The starting design is a nanobody that sits against the helices of a helix-turn-helix transcriptional regulator from Actinomycetes. Everything said here about structures and binding comes from computed predictions, not from measurement.

Target: MPHASPLERALAERLGLTLRTLREERGLTQEVVAQRSDISRQHLQLLEAGIARRQSREPSNPRIGTLVALAGTLGVPVAQLVDDVFGRQAG

Starting nanobody: EVQLVESGGGLVQAGGSLGLSCSASGLTSSTNIMGWYRQAPGKQREFVARILFTIPPKYADTVKGRFTISRDNAKNTVYLQMNSLKPEDTAVYYCSSRRLSGEEYWGQGTLVTVSS

Residues are numbered sequentially along each chain, without an antibody numbering scheme. In the nanobody's CDR1, T31 and I33 lie on the target helix bearing E13, R14 and L17, as does L100 of CDR3. CDR2 spans from target E25, met by R50 and K58, to target D84, met by F53, T54 and I55. Each round makes substitutions in the nanobody and is compared with the reference, the best design so far, which is initially this one.

What happens with K58→V?

Prediction: The modelled interaction gets much weaker. K58 in CDR2 rests against target E25, and with valine there the nanobody has no reliable placement. A long, positive side chain probably suits this acidic spot, whereas valine is short and uncharged.

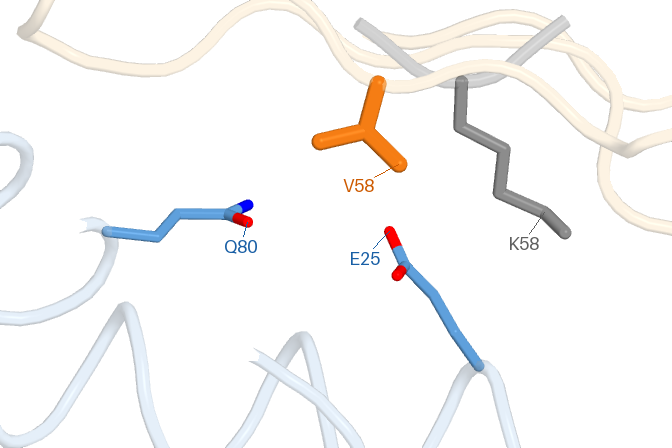
K58→V near target E25 and Q80, with the old side chain gray, the new one orange and target residues blue. These views use one predicted model apiece and draw its polar contacts as dashes; a bond that most other predictions lack is treated as absent in the text.

How does L52→I/F53→L fare?

Prediction: It makes the modelled interaction far weaker. In the reference, L52 touches target T18 and T21, while F53 lies against R14, D84 and Q89. The variant cannot be positioned with confidence. Both CDR2 residues stay hydrophobic, so shape may matter, but their effects cannot be separated.

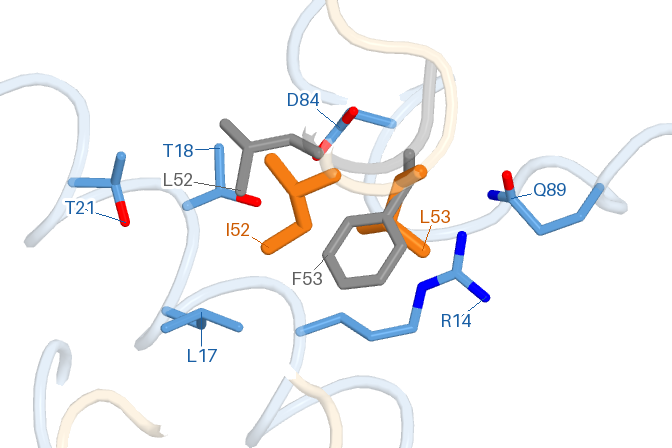
L52→I/F53→L overlaid on the earlier pose, among target R14, T18, T21 and D84.

What does R50→F do?

Prediction: The modelled interaction weakens sharply. R50 in CDR2 forms a salt bridge with target E25, which an uncharged ring cannot replace. That loss plausibly explains why no dependable pose emerges.

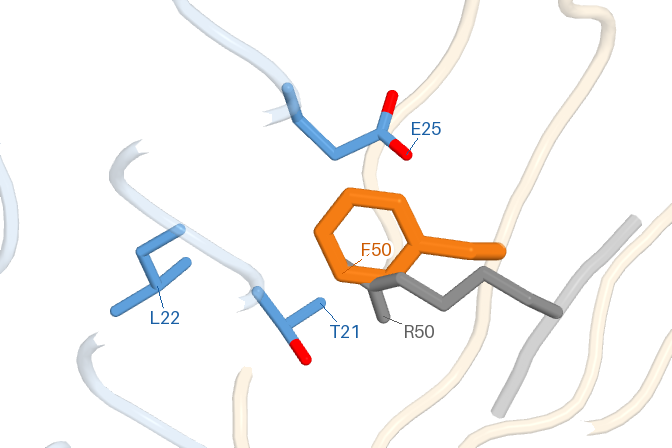
R50→F beside target T21, L22 and E25.

And R50→Q/K58→G?

Prediction: A much weaker modelled interaction results. Both positive residues facing target E25 are gone, and the docking becomes uncertain. Glutamine can hydrogen bond but presumably cannot make up for the charge, and glycine has no side chain to offer.

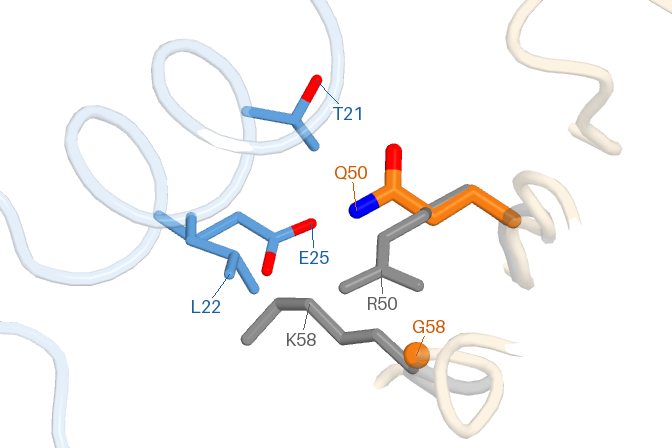
R50→Q/K58→G laid onto the earlier pose, near target T21, L22 and E25.

Where does L52→D/L100→Y lead?

Prediction: The modelled interaction becomes far weaker. L52 ordinarily meets target T18 and T21, and L100 fits against E13, G16, L17 and A49. No convincing pose remains. Aspartate may be costly to bury and tyrosine too bulky, and either could be responsible.

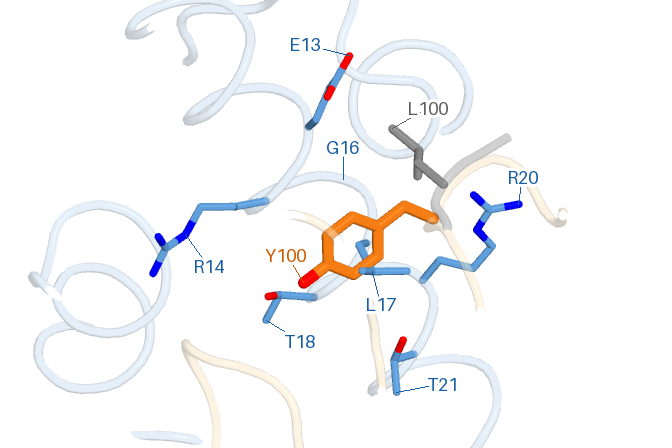
L100→Y superposed on the earlier pose, with target E13, G16, L17 and R20.

What about R50→T/K58→R?

Prediction: This pair greatly weakens the modelled interaction. Position 58 stays positive, but threonine cannot reproduce the salt bridge from R50 to target E25, and the placement is unreliable. Apparently a nearby arginine is not enough, though R58 could also be a poor fit itself. The starting design remains the reference.

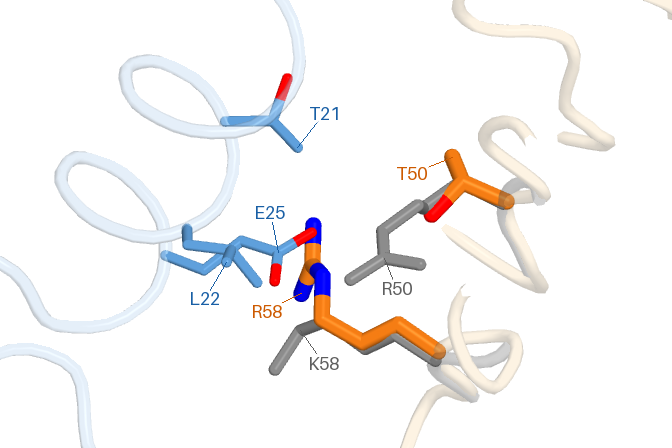
R50→T/K58→R overlaid on the earlier pose, beside target L22 and E25.

What comes of T31→I/L100→I?

Prediction: The modelled interaction gets stronger, and this variant becomes the reference. I31 keeps threonine's contacts with target E13 and R14 and adds A10, suggesting that a larger nonpolar side chain covers more of the helix. I100 touches the same E13, G16, L17 and A49 as leucine, but the backbone hydrogen bond to R20 is lost.

Elsewhere, nanobody T54 gains a hydrogen bond to the backbone of target D83, I55 leaves target L22, and R98 approaches the like-charged target R20. This round alone cannot divide the credit between the substitutions.

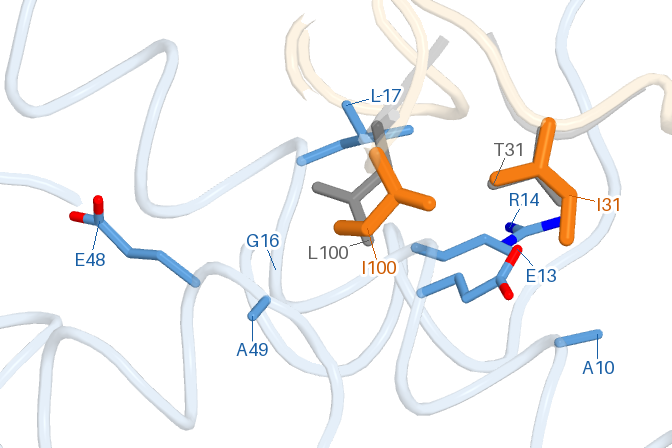
T31→I/L100→I against target A10, E13, R14, L17 and A49.

How does the new reference respond to I55→L/R99→F?

Prediction: With a stronger modelled interaction, so both substitutions are carried forward. Like isoleucine, L55 in CDR2 touches target Q80 and D84 and hydrogen bonds to D84 through its backbone. Position 99 in CDR3 only grazes target L17, before and after. Nanobody F53 picks up contact with target Q89, while P56 loses Q80. These small shifts do not clearly explain the gain.

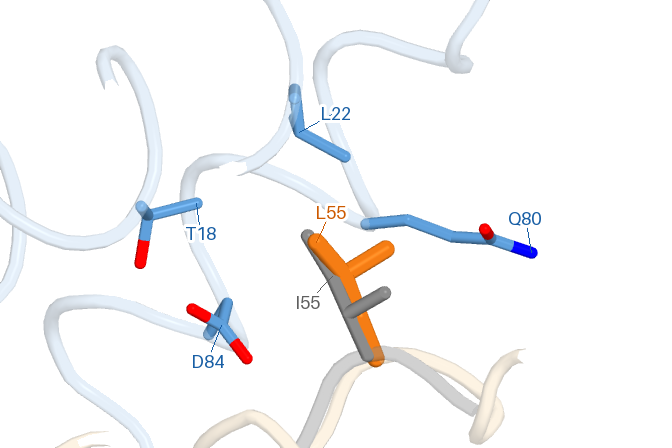
I55→L among target T18, L22, Q80 and D84.

What follows from F53→L/I100→V?

Prediction: The modelled interaction gets weaker. Both smaller side chains lose touch with target L17, and position 53 also loses its backbone hydrogen bond to D84. Nanobody I33 comes away from L17 too, although L52 shifts onto it from T18. Thinner coverage of this hydrophobic residue may contribute, with neither substitution singled out.

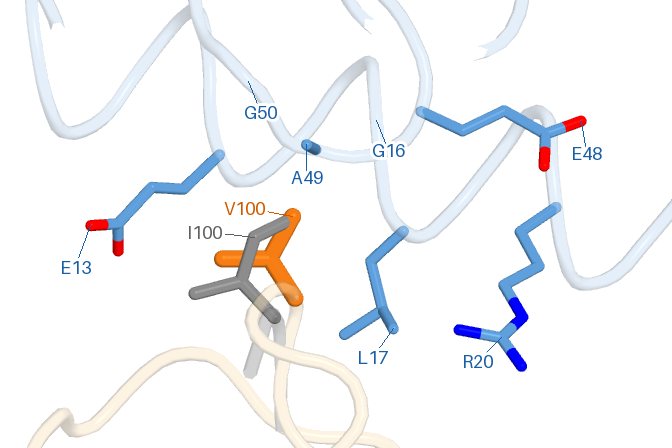
I100→V near target E13, G16, L17 and A49.

What if the pair is F53→L/K58→D?

Prediction: The modelled interaction is much weaker. The reference has F53 against target R14, L17, D84 and Q89, and K58 against E25, but the variant finds no trustworthy pose. Since L53 still permits a pose in the previous round, suspicion falls on D58, whose negative charge would be expected to repel E25.

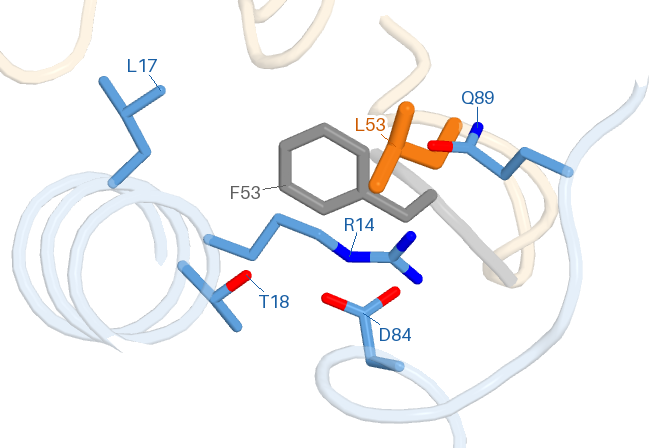
F53→L laid onto the earlier pose, among target R14, L17, D84 and Q89.

What does the reversal I100→L do on its own?

Prediction: It weakens the modelled interaction. Leucine recovers the backbone hydrogen bond to target R20 but gives up A49, while nanobody I33 and F53 both lose L17. Isoleucine's branching near the backbone seems to seat the loop better, and the hydrogen bond does not compensate. I100 stays, now supported by a change made in isolation.

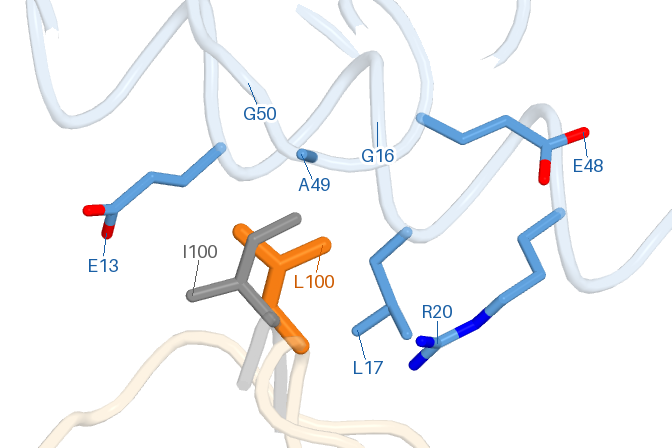
I100→L beside target E13, G16, L17, R20 and A49.

How does T54→E/F99→W turn out?

Prediction: The modelled interaction comes out weaker. T54 in CDR2 hydrogen bonds to the side chain of target D83 and the backbones of D83 and D84. Glutamate gives up those bonds, keeping the one from its own backbone to D84. It gains a salt bridge with target R88 but brings negative charge close to D83. W99 merely brushes target L17 and R20. The trade at position 54 looks the likelier cause, though it is not tested alone.

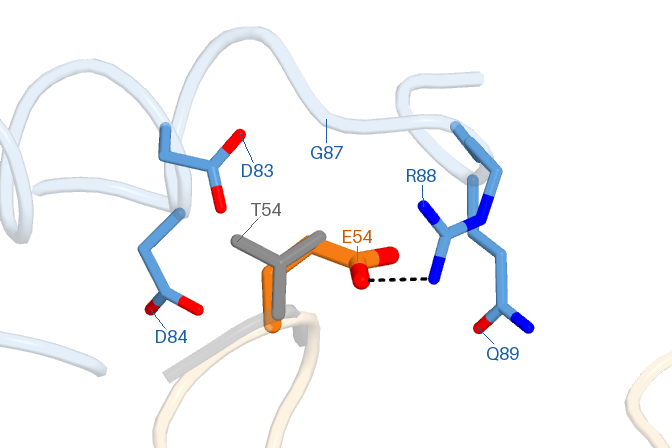
T54→E with target D83, D84, G87 and R88.

What is the effect of F53→G?

Prediction: The modelled interaction weakens. The ring's contacts with target R14, L17, D84 and Q89 shrink to a faint touch on R14. Backbone hydrogen bonds to D84 vanish at both nanobody positions 53 and 55, and T54 loses its bond to the backbone of D83. Phenylalanine therefore seems both to fill space and to hold CDR2 in place.

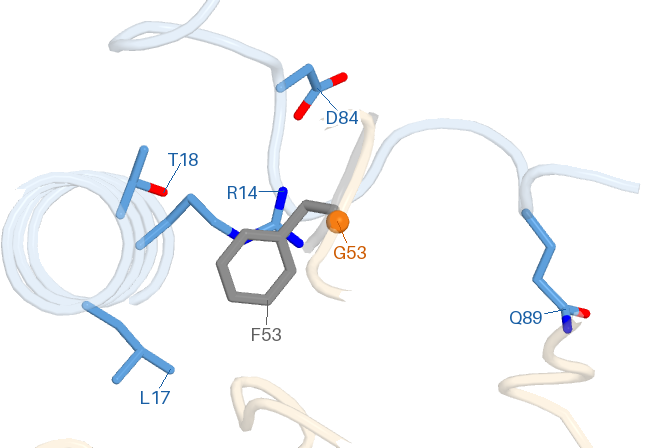
F53→G near target R14, L17, D84 and Q89.

What should we expect from R50→K/I100→E?

Prediction: A far weaker modelled interaction. In the reference, R50 touches target T21 and pairs with E25, while I100 covers E13, G16, L17 and A49. The variant has no settled placement. Lysine keeps the charge but may lack arginine's reach, and glutamate would bring an acid to a largely nonpolar patch beside E13. Either could account for the result.

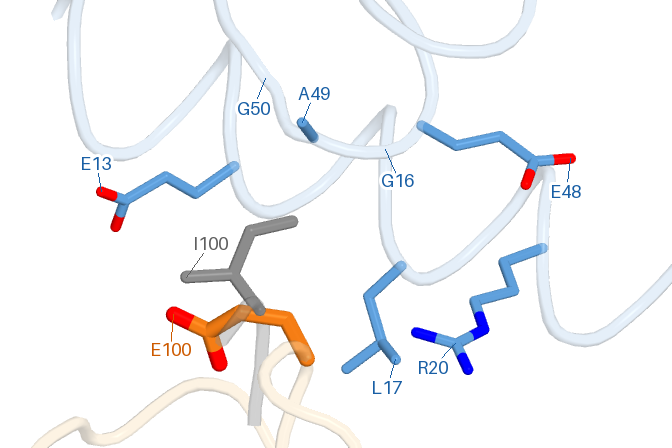
I100→E among target E13, G16, L17 and A49.

And with I33→K/F99→R?

Prediction: The modelled interaction again gets much weaker. I33 rests on target L17, which F99 only skims, and with both replaced the pose is in doubt. Earlier designs dock with R99, so a charged lysine against the hydrophobic L17 is the more plausible problem.

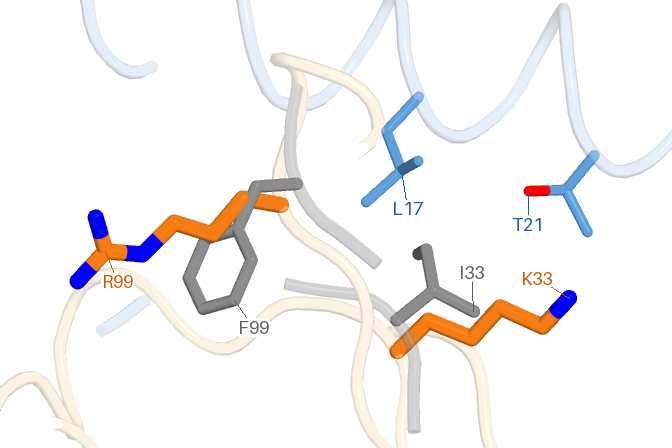
I33→K/F99→R beside target L17 and T21.

What does I33→V bring?

Prediction: The modelled interaction grows stronger, and the substitution is kept. Valine in CDR1 preserves the contact with target L17, and the only contact lost is between nanobody F53 and target Q89. A smaller hydrophobic residue may fit more comfortably, but the contacts do not show why.

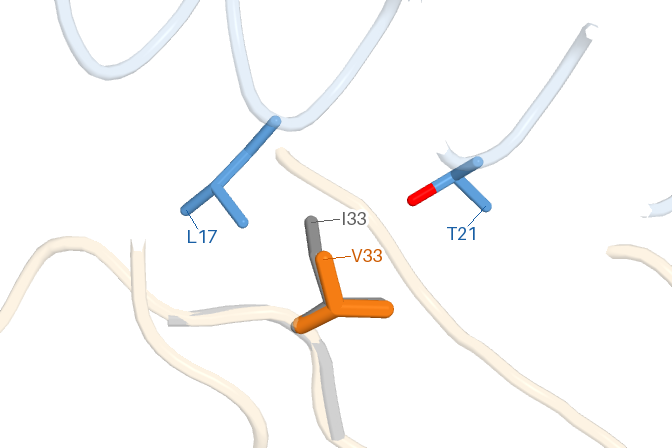
I33→V next to target L17 and T21.

This variant is the best overall, carrying T31→I/I33→V/I55→L/R99→F/L100→I. Its modelled interaction is much stronger than that of the starting design, and its interface is predicted with moderate confidence.

Final nanobody: EVQLVESGGGLVQAGGSLGLSCSASGLTSSINVMGWYRQAPGKQREFVARILFTLPPKYADTVKGRFTISRDNAKNTVYLQMNSLKPEDTAVYYCSSRFISGEEYWGQGTLVTVSS

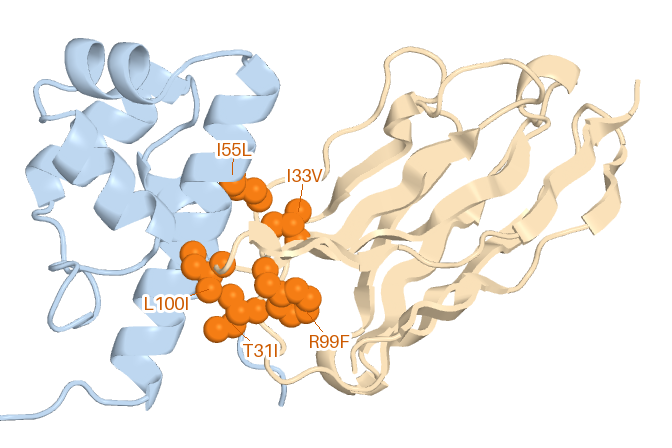
The final complex, with the target pale blue, the nanobody pale orange and side chains that differ from the start as orange spheres.

So what does this target want from a binder? Along the target helix from A10 to T21, the predictions favor closely fitted hydrophobic side chains: valine at nanobody position 33 against L17, and isoleucine at 100 against E13, G16, L17 and A49. The best design also has I31 and L52 on this helix, although neither is tested alone.

At target E25, the predictions favor keeping both R50 and K58 of the nanobody. Around target D83 and D84, they favor the ring of F53 and appear to suit the small hydrogen-bonding T54. The nanobody's L55 and F99 improve the modelled interaction as a pair, with their separate contributions unknown.

They argue against removing positive charge opposite target E25 or stripping the side chain from nanobody position 53. Less directly, they warn against acids facing target E25 or D83, and against charged residues on the surface around target L17.